The starting design was a helical minibinder of 85 residues that laid its first two helices against the target, a STAS domain-containing protein from Cellvibrio. All structures and binding outcomes here were computed, and none was measured in an assay.

Target sequence: MSDQAVVVLPNRFDYGYHKEFQQKCTDYIGDELIKNIVFDFSRVEYLDSAALGMMMMWQRRAAASHKKMYIKGAKGATAQILAMANMQRLFDYL

Starting design: MKKKMKKKVKKFFKDVIKTLEKFLKGGDPELLEIAKFLVKHMMELLSEPEIKKIIKNSEEFSRLKRLFYKAVELLEKIEKKIKKQ

The two are predicted to dock like this:
Amino acid sequence: MSDQAVVVLPNRFDYGYHKEFQQKCTDYIGDELIKNIVFDFSRVEYLDSAALGMMMMWQRRAAASHKKMYIKGAKGATAQILAMANMQRLFDYL
Amino acid sequence: MKKKMKKKVKKFFKDVIKTLEKFLKGGDPELLEIAKFLVKHMMELLSEPEIKKIIKNSEEFSRLKRLFYKAVELLEKIEKKIKKQ
């Protein structure tokens, strides 16, 4: 099995998604076989600072468990928001 | 462009304020941890050399610092609310 897990983010990535986001991140961070966690932004058309805060929080937790987090598929306004928030300092982009 | 970066940082700070105000109305303990990361990130942005160069000793830097202090105040209120639960 792959050591990579993918979180496919919803069209609207805001605090309303926090419970599902938390469950997926908790599951993957707790999985000893998973070393790489990818946030897939291909469907995302809206995100706010709550979503950014959640990403930052879970990146810190993943790093504490020696796991890497990545961003892929961000485009348009979403990519601009991620750049505005300087997320490239915390996440590798695929 | 320097003006483009400054505009983006200010927009991010304002959005964080809106988010923290929403968190204050909620009561989920997870909100406090998220709020701490947001406020920490604002502080880190203010400390970056590139941001300091663009803003310099200006009214706009003062405005960003004021937004940061407001965010710290909101964080403290969120913390008190959640700890009372």
């Amino acid at each position: 099995m792959s050591d990579q897990a993918v979180v496919v983010l919803p069209n609207r990535f805001d605090y309303g998604y926090h419970k599902e986001f938390q469950q997926k991140c908790t599951d993957y961070i707790g999985d000893e076989l998973i070393k790489n966690i990818v946030f897939d932004f291909s469907r995302v058309e809206y995100l706010d600072s709550a979503a950014l805060g959640m990403m930052m929080m879970w990146q810190r937790r993943a790093a504490a468990s020696h796991k890497k987090m990545y961003i892929k598929g961000a485009k348009g306004a979403t990519a601009q928001i991620l750049a505005m928030a300087n997320m490239q300092r915390l996440f590798d982009y695929l | 462009m320097k003006k483009k970066m400054k505009k983006k940082v200010k927009k991010f700070f304002k959005d964080v304020i809106k988010t923290l105000e929403k968190f204050l109305k909620g009561g989920d303990p997870e909100l406090l941890e998220i709020a701490k990361f947001l406020v920490k990130h604002m502080m880190e942005l203010l400390s970056e050399p590139e941001i300091k160069k663009i803003i310099k000793n200006s009214e706009e830097f003062s405005r960003l610092k004021r937004l940061f202090y407001k965010a710290v105040e909101l964080l403290e209120k969120i913390e008190k609310k959640i700890k009372k639960q």

On binder helix 1, Phe12 rested against target Leu52, Met84 and Ala85, while Asp15 and Thr19 hydrogen-bonded to target Ser49. On helix 2, Ile34, Phe37, Leu38 and His41 covered the target helix that bears Gly53, Met56 and Met57. Binder Glu33 and Glu48 formed salt bridges with target Arg61 and Arg89, respectively. Each trial was compared with the baseline, the best design up to that point.

## Trial 1: K11F

Carrying K11F, the binder formed a stronger predicted interaction than the starting design. The helix 1 lysine had only grazed target Met84, and the phenylalanine found no lasting partner. On helix 2, Leu38 gained contact with target Met56 and Leu45 with target Ala85, so the benefit may have been indirect. This became the baseline.

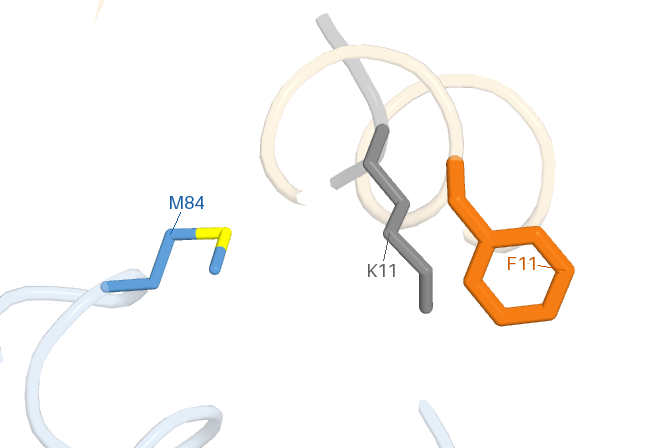
K11F beside target Met84, with the old side chain in gray, the new one in orange and target residues in blue. Only one of the repeated predictions is pictured each time, with dashes for its possible hydrogen bonds; the discussion ignores those that don't recur across predictions.

## Trial 2: F12A, D15R, E30Q and L38V

With F12A, D15R, E30Q and L38V swapped in, predicted binding was far weaker, and the binder could not be placed reliably. The swaps shrank Phe12 and Leu38, both nonpolar contacts, replaced the aspartate bonded to target Ser49, and neutralized the peripheral Glu30. Lost packing and hydrogen bonds were plausible causes, but no single swap could be blamed. The set was dropped.

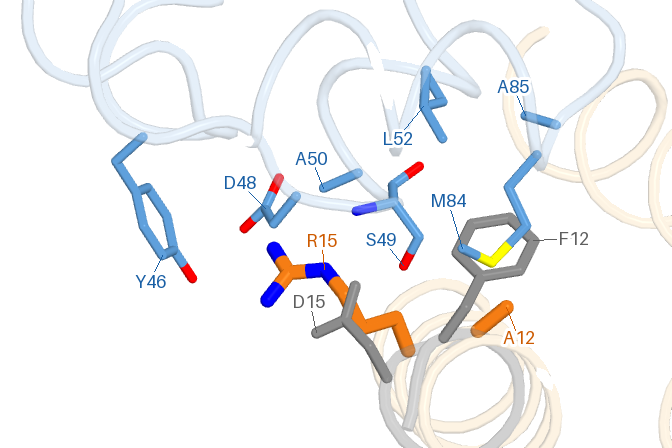
F12A and D15R, laid onto the earlier pose, near target Asp48, Ser49, Leu52 and Met84.

## Trial 3: E44D

The E44D variant matched the baseline in predicted binding. Glu44 on binder helix 2 had only brushed target Arg89, and the shorter aspartate made no consistent contact. There was apparently little to lose, and Glu44 stayed.

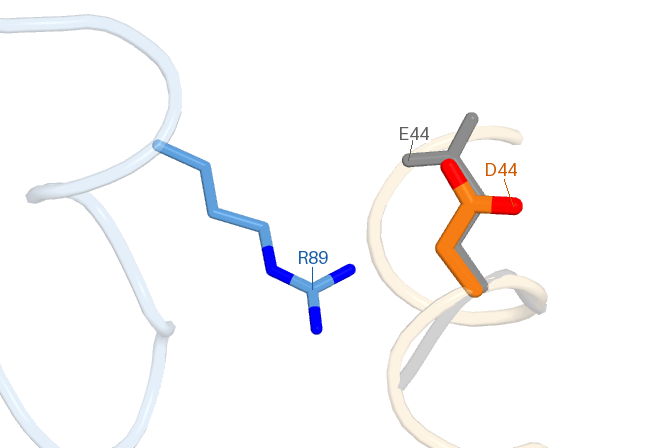
E44D near target Arg89.

## Trial 4: V16T, E30I, E33I and H41M

Carrying V16T, E30I, E33I and H41M, the binder was predicted to bind about as well as the baseline. Thr16 touched target Ser49 as valine had, and Ile30 had no stable partner. Ile33 kept target Met57 but gave up the salt bridge to Arg61. Met41 lay against target Met56 and Ala85, without the histidine's hydrogen bond. Elsewhere, binder Phe37 gained packing, Leu38 and Leu45 lost some, and Asp15 lost its backbone hydrogen bond. Gains and losses may have cancelled, and none of the swaps was kept.

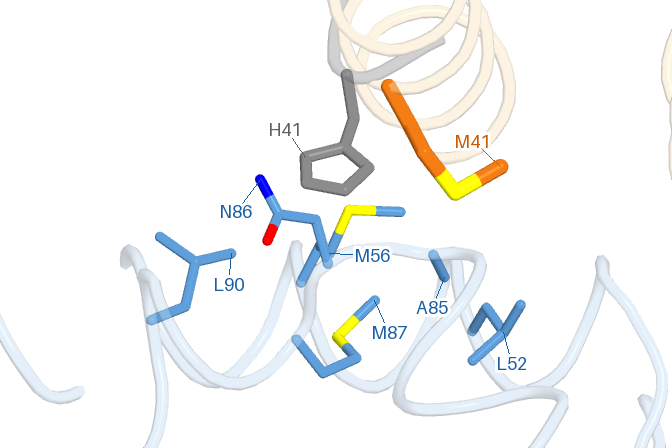
H41M among target Met56, Ala85 and Leu90.

## Trial 5: H41L

Swapping in H41L gave a stronger predicted binder. The helix 2 histidine had touched target Met56 and Leu90 and hydrogen-bonded to the backbone of Ala85. Leucine sat against Met56 and Ala85, while neighboring contacts shifted both ways. This largely nonpolar patch probably suited leucine better than a polar ring, even at the price of a hydrogen bond. Methionine had made the same contacts, but its companion swaps obscured its effect. H41L joined the baseline.

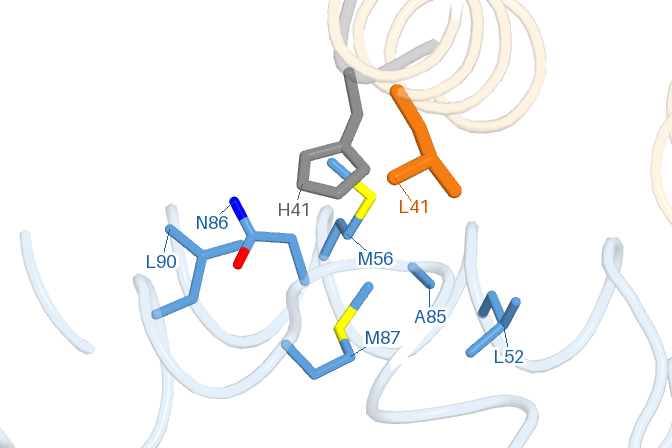
H41L among target Met56, Ala85 and Leu90.

## Trial 6: L31F

The L31F variant fell far below the baseline in predicted binding. Both side chains at this helix 2 position leaned on target Tyr15. Binder Glu30 lost target Met57, and helix 1 picked up contacts with target Asp48 and Gln80. These shifts did not explain so large a drop, though the bulkier ring may have altered how the binder sat. Leu31 stayed.

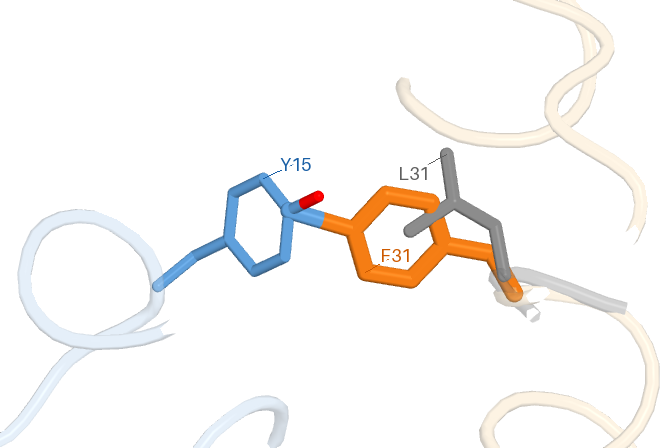
L31F against target Tyr15.

## Trial 7: L45D

Carrying L45D, the binder formed a far weaker predicted interaction. The helix 2 leucine had lightly touched target Met84, whereas aspartate skimmed Ala85 and Asn86. Binder Glu44 also lost the salt bridge it had by then formed with target Arg89. A charge, costly to strip of water, was probably a poor fit beside this nonpolar patch. Leu45 stayed.

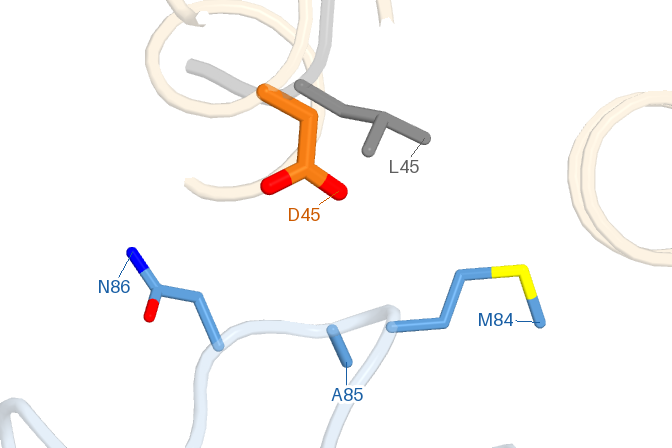
L45D near target Met84, Ala85 and Asn86.

## Trial 8: E33H

Swapping in E33H left a weaker predicted binder. Histidine kept the helix 2 contact with target Met57 but lost the salt bridge to Arg61, the likely cost. E33I had lost that bridge in trial 4 without a net penalty, although other swaps there could have compensated. Glu33 stayed.

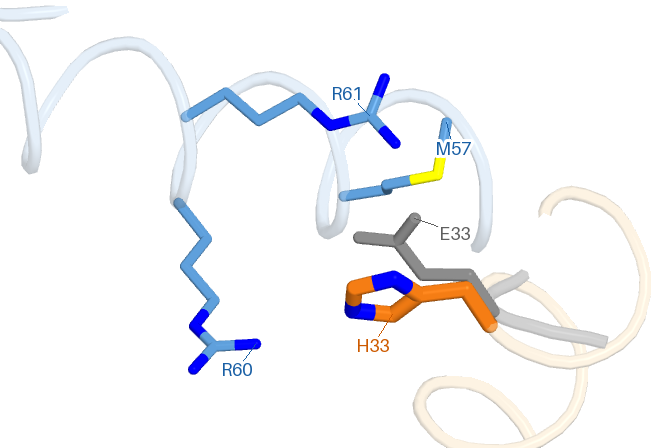
E33H near target Met57, Arg60 and Arg61.

## Trial 9: F37Y

The F37Y variant was level with the baseline in predicted binding. Either ring on helix 2 lay across target Met56, Met57 and Arg60, and binder Val16 regained contact with target Ser49. The added hydroxyl found no hydrogen-bond partner on the target, and the swap was not kept.

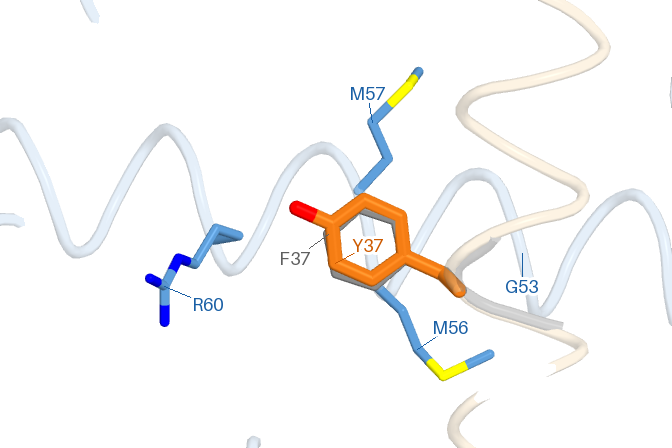
F37Y over target Met56, Met57 and Arg60.

## Trial 10: E44N

With E44N, the predicted interaction was about as strong as the baseline's. The glutamate's salt bridge to target Arg89 gave way to a glancing asparagine contact. That bridge therefore seemed to contribute little, and its loss was unlikely to explain the L45D result. The baseline was unchanged.

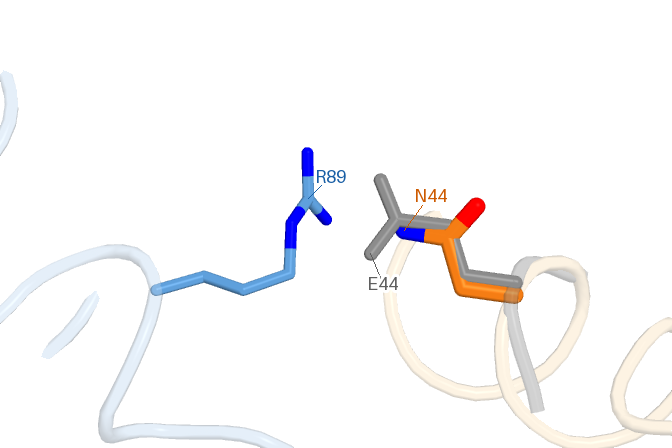
E44N near target Arg89.

## Trial 11: F12L

Swapping in F12L produced a stronger predicted binder. Phenylalanine had contacted target Leu52 and Met84, and leucine kept only Met84. However, binder Lys8 now reached target Ala77 and Gln80, and Phe11 met target Ile81. The smaller side chain may have let helix 1 settle more closely. F12L entered the baseline.

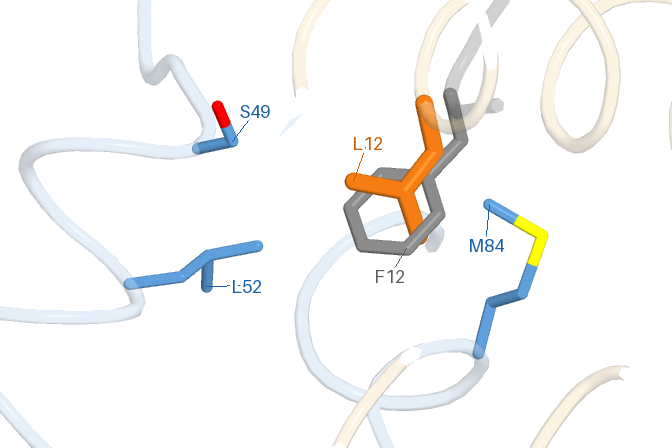
F12L near target Ser49, Leu52 and Met84.

## Trial 12: K8T, K22R, F37L and K56A

The variant with K8T, K22R, F37L and K56A outperformed the baseline in predicted binding. Lys8 had touched target Ala77, Gln80 and Met84, hydrogen-bonding to Gln80. Threonine instead nestled against Ile81 and Met84, and binder Met5 also reached Met84. Arg22 just grazed target Tyr15 and Ala50, while Leu37 kept the phenylalanine's partners. Binder position 56, on helix 3, had no steady target contact either way. Better packing around Met84 was one possible cause, but no swap was tested alone. All four were carried forward.

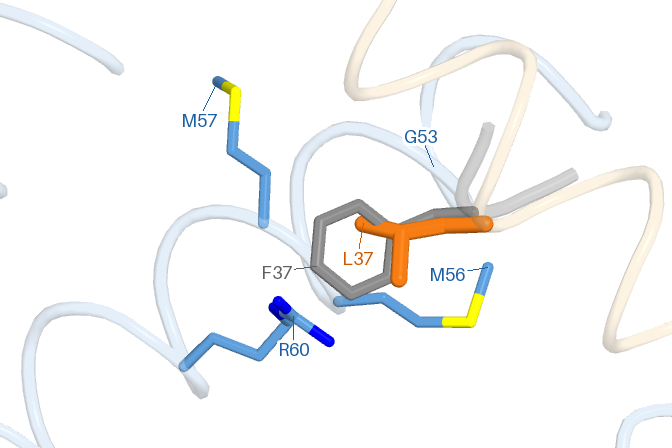
F37L over target Met56, Met57 and Arg60.

## Trial 13: T19Q

Carrying T19Q, the binder matched the baseline's predicted interaction. Glutamine on helix 1 kept the contact with target Ala50 but hydrogen-bonded to Asp48 instead of Ser49, and binder Asp15 lost its backbone bond to Ser49. The trade appeared to be even, and Thr19 stayed.

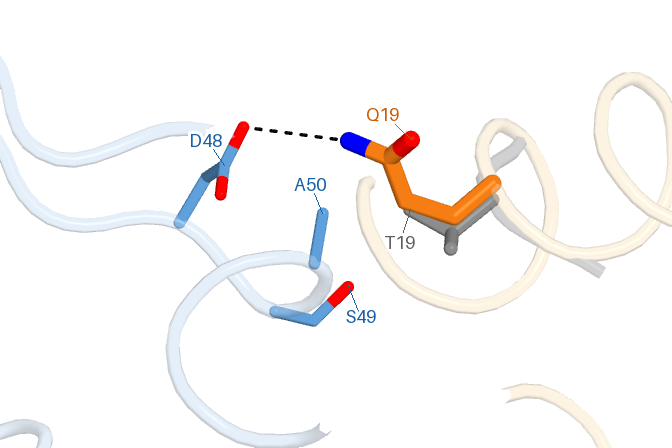
T19Q beside target Asp48, Ser49 and Ala50.

## Trial 14: D15Q

Swapping in D15Q weakened predicted binding. The helix 1 aspartate had hydrogen-bonded to both the side chain and backbone of target Ser49, despite lying near the negatively charged Asp48. Glutamine removed that repulsion but bonded only through its own backbone, and binder Phe11 lost contact with Asp48. The short carboxylate's hydrogen bonds apparently outweighed the repulsion, so Asp15 stayed.

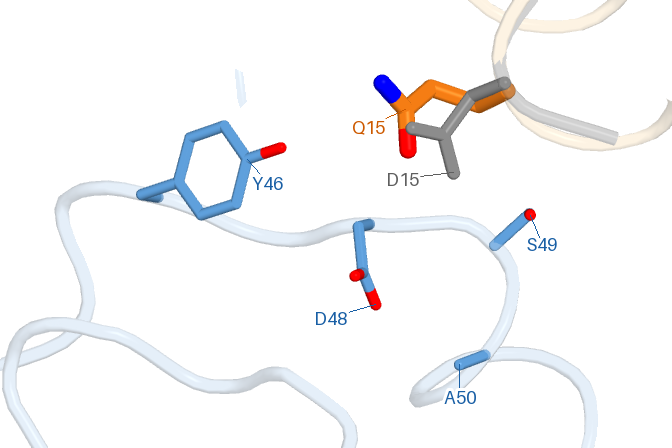
D15Q beside target Asp48 and Ser49.

## Trial 15: M5Y

The M5Y variant was on a par with the baseline in predicted binding. Methionine and tyrosine both rested on target Met84 near the start of binder helix 1, suggesting that either could provide enough nonpolar surface. Met5 was retained.

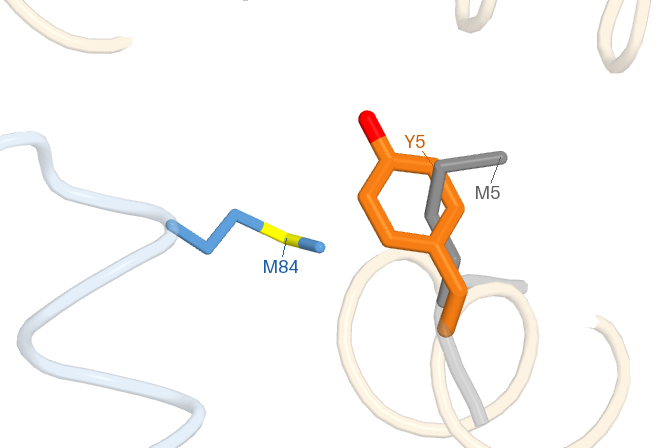
M5Y against target Met84.

## Trial 16: I34M

With I34M, predicted binding stayed about the same. The helix 2 isoleucine had covered target Gly53 and Met57. Methionine added target Met54, and binder Leu38 regained target Met56, but the extra contacts brought no clear benefit. The swap was not adopted.

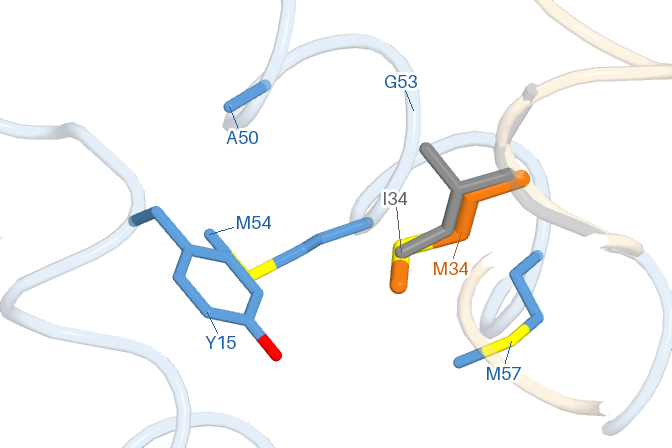
I34M over target Gly53, Met54 and Met57.

## Trial 17: I34P

Swap in I34P, and the binder was predicted to bind much like the baseline. Proline also covered target Gly53, Met54 and Met57. Binder Val16 and Thr19 gained hydrogen bonds to target Ser49 and Ala50, respectively, while Phe11, Leu12 and Glu30 each lost packing. Proline usually strains a helix, and the contacts did not show why it was tolerated here. Ile34 stayed.

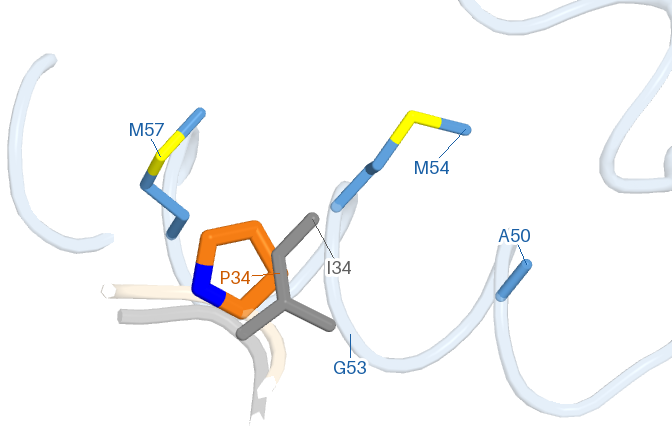
I34P over target Gly53, Met54 and Met57.

## The final design

The best design came from trial 12 and carried K8T, K11F, F12L, K22R, F37L, H41L and K56A. It was predicted to bind far better than the start, with a confidently modelled interface.

Final design: MKKKMKKTVKFLFKDVIKTLERFLKGGDPELLEIAKLLVKLMMELLSEPEIKKIIANSEEFSRLKRLFYKAVELLEKIEKKIKKQ

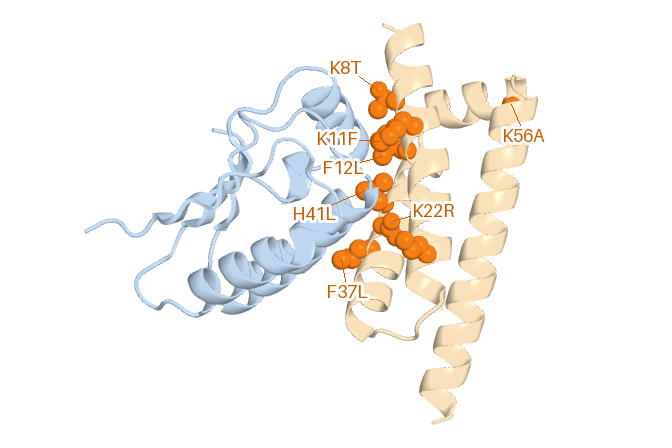
The final complex, with the target in pale blue, the binder in pale orange and side chains changed from the start as orange spheres.

## What the target wants

The predictions favored mostly nonpolar cover for target Ile81, Met84 and Ala85, supplied by binder positions 5, 8, 11, 12, 41 and 45. Leucine was preferred to phenylalanine at 12 and to histidine at 41, and phenylalanine to lysine at 11. Over target Gly53, Met56 and Met57, binder positions 34 and 37 accepted several largely nonpolar shapes, with Leu38 alongside. Position 31 favored leucine against target Tyr15.

Among polar contacts, the predictions favored binder Asp15 at target Ser49 and Glu33 at target Arg61. Position 19 accepted either hydrogen-bonding residue tested, and the charge at 44 mattered little. The changes to avoid were an aromatic ring at 31, a negative charge at 45, and giving up the polar contacts of Asp15 or Glu33.